# Designing a Minibinder for a Major Capsid Protein

The target is the major capsid protein from Gammaproteobacteria, shown here as a sequence that may be one domain of it.

Target sequence: VNLGSGAGGANIDLTTATQEQLAAFFTTGAFGQTARNNKVDAYDVLWVSPEIWGNMNRPATVAIGGGTILSGGTVLQLITPFIPAREVRQTFALSGNEFLGYQR

Starting minibinder: DEEILKIAERILASLRKDGKIDKKNDIPHLNITRIDDDKFTVRVDVNGKGVLIAKVPGYTVTSDEAKPTATITKQ

Co-folded model of the target and the binder:
């Protein structure tokens, strides 16, 4: 079983990652895979650093024909339903690429 | 919630001191679950690989060397 190898892209700089990289990382990538490996259906809170929070809250885009347009929401709003966490919050207790999944 | 953030800060500080995370692109993923009023389980993955937690100031750490999961109890 390739559970450890499913963390490809675990070294992505989340503070500058693209919309697609953030979506992949927090849903099917390293974060989502860790949740599945720990048998967590959903964390209660995903805490992210202010730097990740800022990147997540930039305007989201959607592809149309040969170009892109703004979707009218943030990247976080677009991906939140698919993240295995009930809530995403920022905290100054974390910095850079740090994040925390917390389960009560 | 504030206690959980303090625990996370102390874990990260300990790992930085031990050299387990020290690059801008190191991505520590902390997983904390409360199991009692003063007891938590903690797992830390750095760049997709679990790391052992040896010390958390203010807490007693019980860990299994074969697993990247530790039990921490408030002193």
């Amino acid at each position: 079983v390739n559970l450890g190898s499913g963390a490809g892209g675990a070294n992505i700089d989340l503070t500058t990652a693209t919309q697609e990289q953030l979506a992949a990382f927090f849903t099917t990538g390293a974060f989502g895979q860790t949740a599945r490996n720990n048998k967590v259906d959903a964390y209660d809170v995903l805490w992210v650093s202010p730097e990740i929070w800022g990147n997540m809250n930039r305007p989201a885009t959607v592809a149309i024909g040969g170009g892109t347009i703004l979707s009218g929401g943030t990247v976080l709003q677009l991906i939140t339903p698919f993240i295995p966490a009930r809530e995403v919050r920022q905290t100054f207790a974390l910095s850079g690429n740090e994040f925390l999944g917390y389960q009560r | 919630d504030e206690e959980i953030l303090k625990i996370a800060e102390r874990i990260l500080a300990s790992l930085r001191k031990d050299g387990k995370i020290d690059k801008k692109n190191d991505i520590p993923h902390l997983n904390i679950t409360r199991i009692d009023d003063d007891k938590f389980t903690v797992r830390v993955d750095v760049n997709g690989k679990g790391v052992l937690i040896a010390k958390v100031p203010g807490y007693t750490v019980t860990s299994d060397e074969a697993k990247p999961t530790a039990t921490i109890t408030k002193q």

Every structure and binding effect described here is computed, and however plausible, none has been measured.

## The loop leading into strand 1

Step 1 takes the starting design as the parent and makes three mutations: glycine in place of Lys24, glycine in place of Asn25 and valine in place of His29. Together they are expected to reduce affinity sharply, so the parent stays. In the parent, the backbone of Lys24 hydrogen-bonds to the target's Asn97, Asn25 sits near the target's Asn11 and Asn97, and His29, on strand 1, rests against the target's Phe31, Thr34 and Phe99. The triple mutant gives no trustworthy arrangement of the two proteins, so there are no new contacts to compare. Two adjacent glycines probably make the loop more flexible, but the step cannot separate their effect from that of valine.

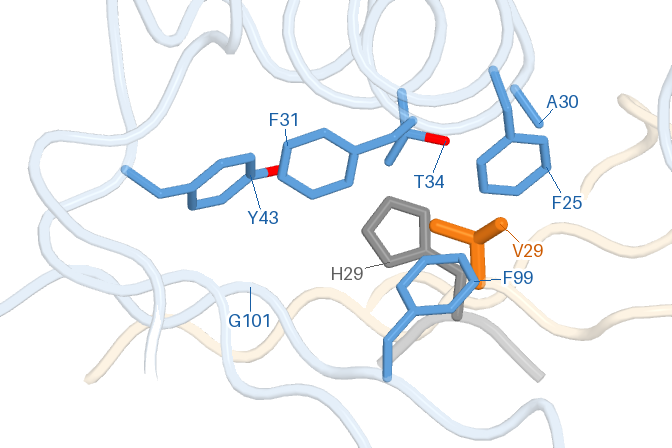
Valine in place of His29, with the old side chain in gray, the new one in orange and target residues, including Phe31, Thr34 and Phe99, in blue. Dashes in these pictures mark polar contacts in a single prediction; a bond that most other predictions lack is treated as absent in the text.

Step 2 returns to the same parent with methionine in place of Ile4, glutamine in place of Lys24 and histidine in place of Arg43. This set, too, is expected to reduce affinity by a large margin, and it is dropped. Ile4 lies on helix 1 against the target's Tyr102, while Arg43, on strand 2, only comes near the target's Asn38. Again the model fails to settle on a reliable placement, so the contacts cannot say which of the three mutations does the harm.

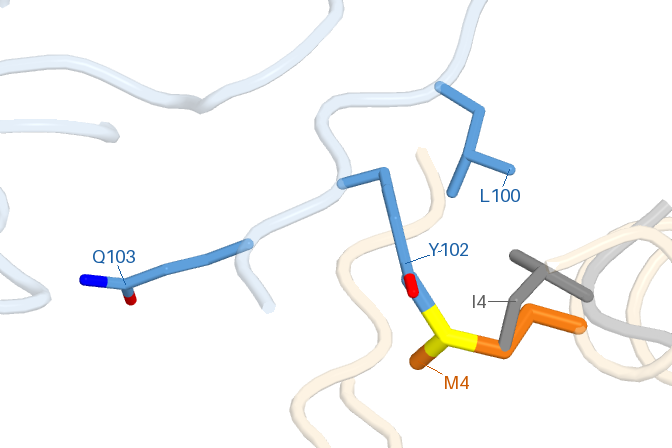
Methionine in place of Ile4, near the target's Leu100, Tyr102 and Gln103.

Step 3 puts glutamate in place of Lys24 and leucine in place of Ile32. Predicted affinity is about the same, and the parent is unchanged. Glu24 loses the backbone hydrogen bond to the target's Asn97 and merely sits close to that residue. Leu32, in the middle of strand 1, keeps everything Ile32 had: packing against the target's Leu100 and Tyr102, and backbone pairing with Gly101 and Gln103. Leucine and isoleucine are similar in size and equally greasy, which probably explains why this exchange leaves the contacts intact.

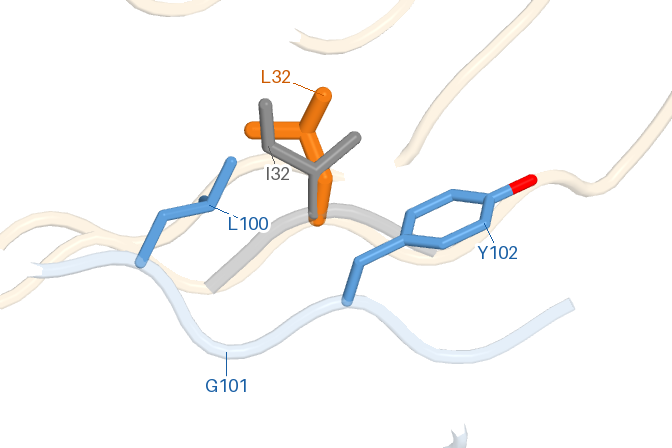
Leucine in place of Ile32, beside the target's Leu100, Gly101 and Tyr102.

Step 4 combines proline in place of Lys23, tyrosine in place of Lys24 and asparagine in place of His29. This trio is expected to enhance affinity, and all three mutations pass into the new parent. Lys23 had no lasting contact with the target; Pro23 lies against the target's Ser95 and Glu98, and its backbone hydrogen-bonds with Asn97. Tyr24 gives up the old backbone bond to Asn97, but it hydrogen-bonds to the target's Glu51 and covers Gly96. Asn29 touches less than His29 did, keeping Phe99 but losing Phe31 and Thr34. Nearby, the backbone of Asp26 gains a hydrogen bond to Asn97, while at the chain's start Asp1 loses its salt bridge with the target's Arg104. The fuller contact made by the loop may outweigh what is lost at position 29, though the three mutations are never tested apart.

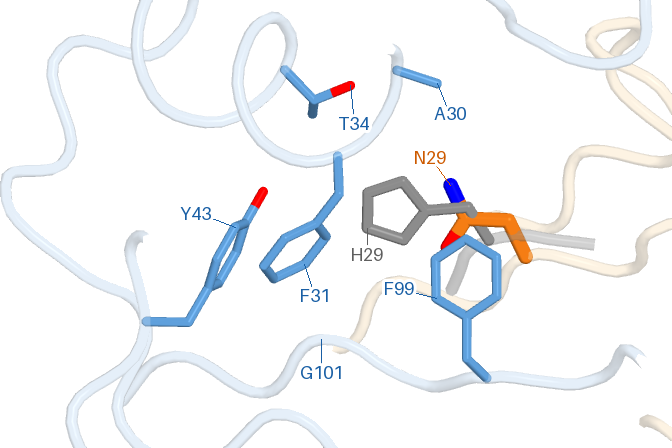
Asparagine in place of His29, near the target's Phe31, Thr34 and Phe99.

## Helix 1 and the face of strand 1

Step 5 places methionine at Ile4, phenylalanine at Leu12 and valine at Thr33. The combination is expected to reduce affinity, and the parent stands. Yet the contacts look richer. Met4 reaches the target's Trp47 and Leu100 as well as Tyr102, Phe12 adds the target's Leu94 to the Glu98 contact that Leu12 already had, and Val33 still rests on Gln103. The contacts therefore do not explain the loss, a reminder that more touching surface does not guarantee a better prediction.

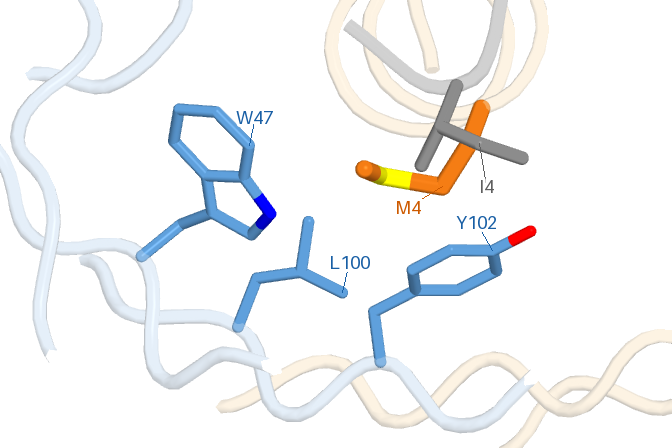
Methionine in place of Ile4, with the target's Trp47, Leu100 and Tyr102.

Step 6 makes one mutation, isoleucine in place of Pro28, at the beginning of strand 1. It is expected to enhance affinity, and it joins the parent. Pro28 has a backbone hydrogen bond with the target's Phe99 and packs against Asn97 and Glu98. Ile28 keeps the bond with Phe99, still packs on Glu98, and adds a backbone hydrogen bond with Asn97. Proline has no backbone N–H to offer, whereas isoleucine does, so a better-paired strand is a likely reason for the gain. It comes despite the loss of Asp26's backbone bond to Asn97.

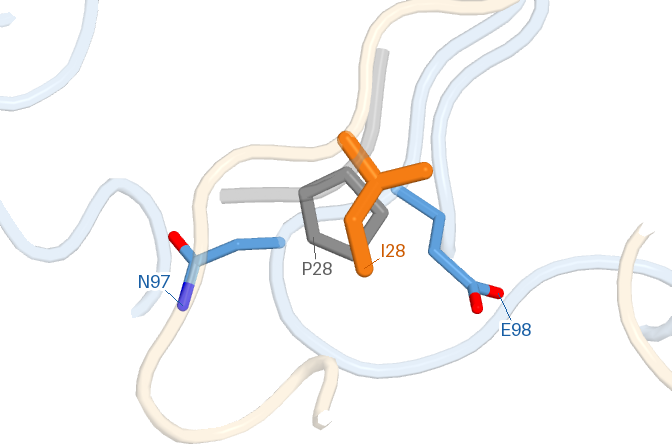
Isoleucine in place of Pro28, beside the target's Asn97 and Glu98.

Step 7 introduces valine in place of Arg16, valine in place of Ile28 and aspartate in place of Asn31. Here affinity is expected to fall steeply, and none of the three is kept. In the parent, Arg16 on helix 1 forms a salt bridge with the target's Glu98, and Asn31 on strand 1 hydrogen-bonds to the target's Tyr43. In the mutant, Val16 only comes near Leu100, and Val28 and Asp31 have no lasting contact at all, because the whole binder shifts on the target. Valine cannot replace arginine's charge opposite Glu98, which may contribute, but the step does not show which mutation moves the binder.

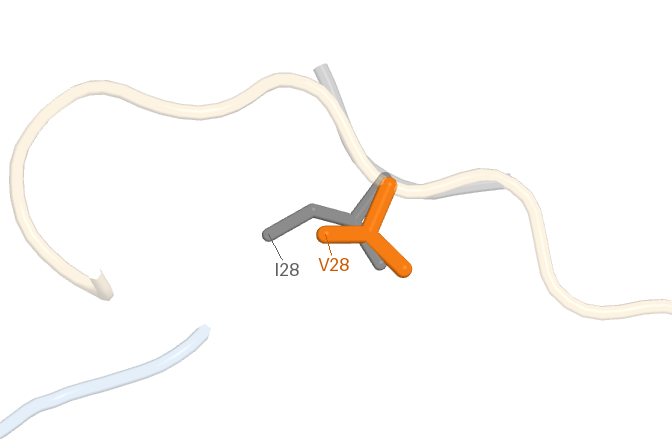
Valine in place of Ile28, with the old binder laid onto the new pose; no target residue is close enough to be drawn.

Step 8 sets histidine in place of both Ile32 and Thr33. The pair is expected to reduce affinity greatly, and the parent remains. His32 keeps its backbone pairing with the target's Gly101 and Gln103 and its packing on Leu100, but loses Tyr102. His33 still lies on Gln103, as Thr33 did. Histidine is more polar than isoleucine, so it is probably a poorer partner for greasy Leu100, although the two histidines are not separated.

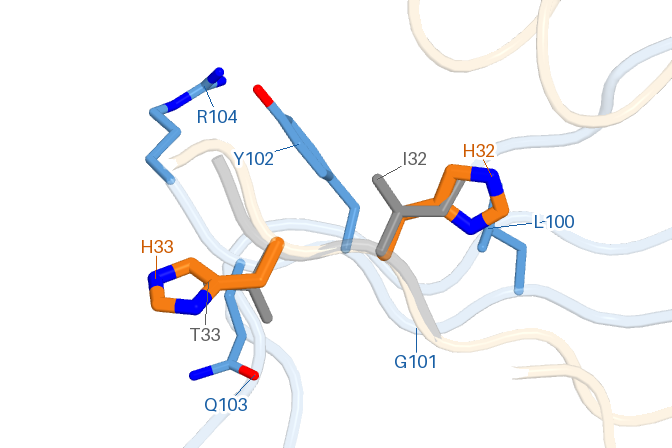
Histidine in place of Ile32 and Thr33, near the target's Leu100, Tyr102 and Gln103.

## The binder's loops, near and far

Step 9 tests proline in place of Gly50. Predicted affinity hardly moves, and the parent is retained. This loop residue has no lasting contact with the target before or after the mutation, which fits the flat result.

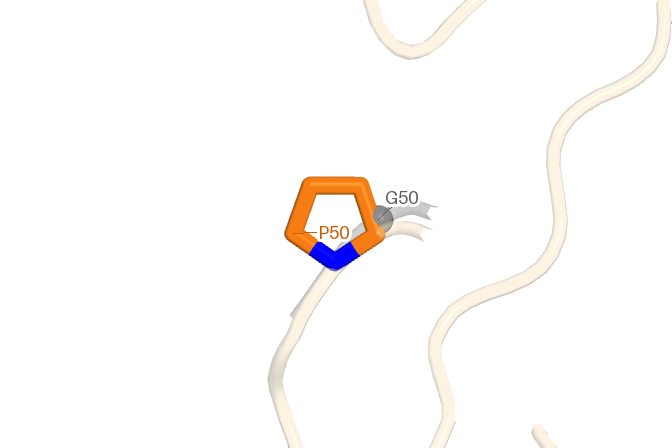
Proline in place of Gly50; no target residue is close enough to be drawn.

Step 10 exchanges Asn25 for aspartate. Again there is no real change in expected affinity, and asparagine stays. In the current parent, residue 25 no longer has a steady partner on the target, and the added negative charge finds none either.

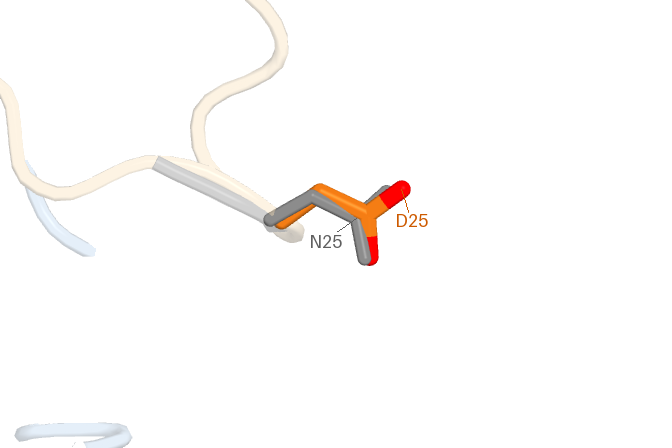
Aspartate in place of Asn25; no target residue is close enough to be drawn.

Step 11 pairs valine in place of Ile27 with lysine in place of Arg34. The expected affinity is level with the parent's, which is left as it was. Ile27, at the end of the loop, nestles against the target's Ile12, Phe25 and Phe99; the smaller Val27 lets go of Ile12 but holds the two phenylalanines. Lys34 preserves both the positive charge and the backbone pairing with Gln103, and also packs on the target's Tyr102. These are conservative exchanges, which probably accounts for the small effect.

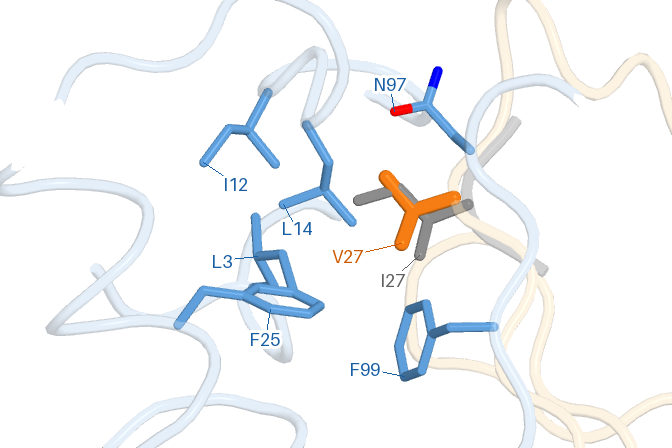
Valine in place of Ile27, with the target's Ile12, Phe25 and Phe99.

Step 12 revisits the position with leucine in place of Ile27. Affinity is predicted to stay about where it is, and isoleucine remains. Leu27 trades the target's Ile12 for Leu14 and Asn97 while keeping Phe25 and Phe99. This greasy pocket seems to accept any of the three aliphatic side chains.

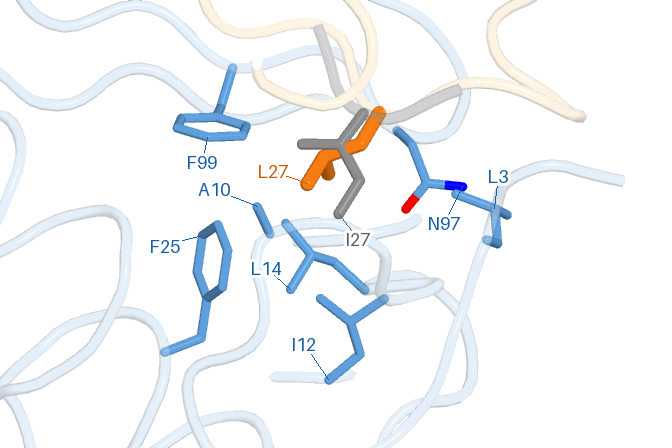
Leucine in place of Ile27, with the target's Ile12, Leu14, Phe25 and Phe99.

Step 13 substitutes phenylalanine for Tyr24. No meaningful difference in affinity is expected, so the parent keeps its tyrosine. The hydrogen bond to the target's Glu51 disappears, but the ring still packs on Glu51 and Gly96. Tyrosine and phenylalanine share that ring, so the aromatic surface may matter more here than the hydroxyl.

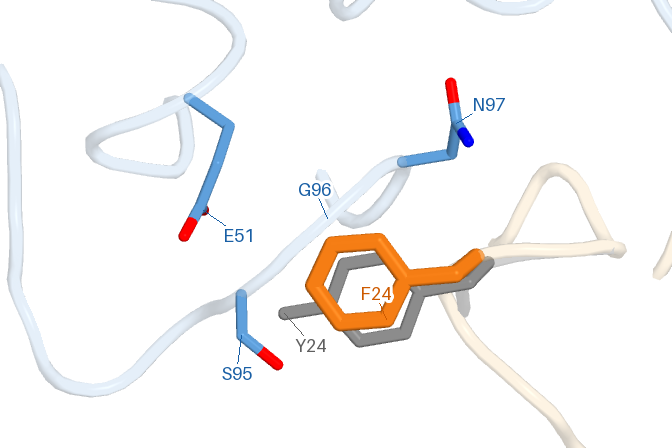
Phenylalanine in place of Tyr24, near the target's Glu51 and Gly96.

## The middle of strand 1 and the start of helix 1

Step 14 puts valine in place of Leu30. The predicted affinity is essentially unchanged, and leucine stays. Val30 keeps the backbone pairing with the target's Phe99 and Gly101 and the packing on Leu100. A smaller greasy side chain still suits this greasy neighbor.

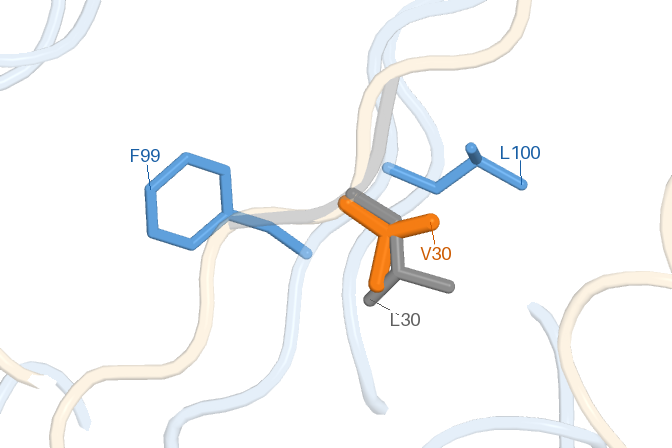
Valine in place of Leu30, beside the target's Phe99 and Leu100.

Step 15 brings together proline in place of Glu2 and isoleucine in place of Leu30. The pair is expected to enhance affinity, and both mutations enter the parent. Ile30 makes the same contacts as Leu30, and residue 2, near the chain's start, touches nothing on the target in either form. The contacts thus leave the gain unexplained, and the two mutations cannot be credited separately.

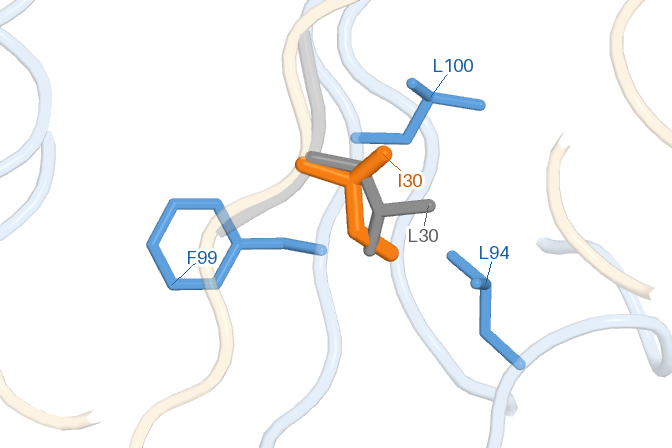
Isoleucine in place of Leu30, near the target's Leu94, Phe99 and Leu100.

Step 16 replaces Ile4 with histidine. This is expected to enhance affinity, and histidine is kept. Ile4 packs only on the target's Tyr102; His4 retains that contact, packs on Trp47 and hydrogen-bonds to it as well. Histidine is both aromatic and able to hydrogen-bond, a combination that probably suits these two aromatic residues.

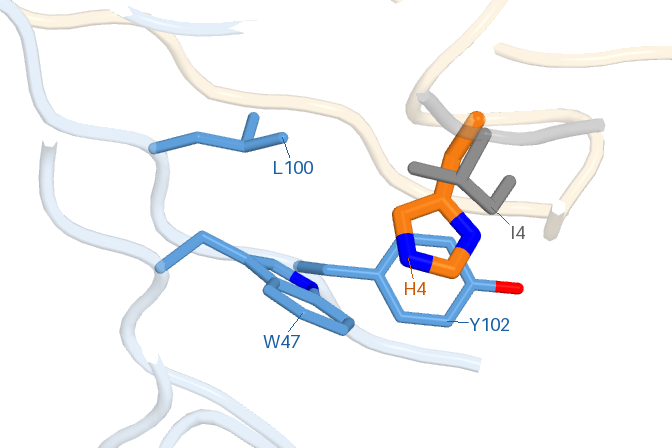
Histidine in place of Ile4, with the target's Trp47, Leu100 and Tyr102.

## The assembled interface

The last parent is the best design overall, and its affinity is expected to be far higher than the starting design's. It carries Pro2, His4, Pro23, Tyr24, Ile28, Asn29 and Ile30.

Final minibinder: DPEHLKIAERILASLRKDGKIDPYNDIININITRIDDDKFTVRVDVNGKGVLIAKVPGYTVTSDEAKPTATITKQ

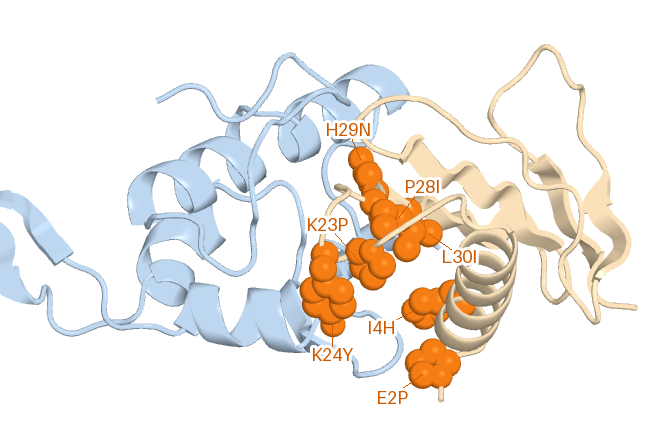
The whole final complex, with the target in pale blue, the binder in pale orange and the side chains that differ from the start as orange spheres.

## What this target wants from a binder

The predictions favor a binder strand that pairs with the target from Asn97 to Gln103. Binder positions 28, 30, 32 and 34 carry that backbone pairing. Position 28 is predicted to do better with isoleucine than with proline. Positions 30 and 32 call for aliphatic side chains over the target's Leu100; histidine at 32 is best avoided, though it was tried only alongside histidine at 33. Asn31 is worth keeping for its hydrogen bond to Tyr43, since aspartate appears only in a set that shifts the binder.

Around the strand, the predictions favor proline at 23 and an aromatic residue at 24, against the target's Ser95, Gly96 and Glu51, although these arrived together with Asn29. Position 27 needs a greasy side chain for the pocket around Phe25 and Phe99, and isoleucine, leucine and valine all serve. On helix 1, histidine at 4 suits Trp47 and Tyr102, while methionine there appears only in losing combinations. Positions 25 and 50 lie away from the final contacts, and the single mutations tried there are predicted to matter little.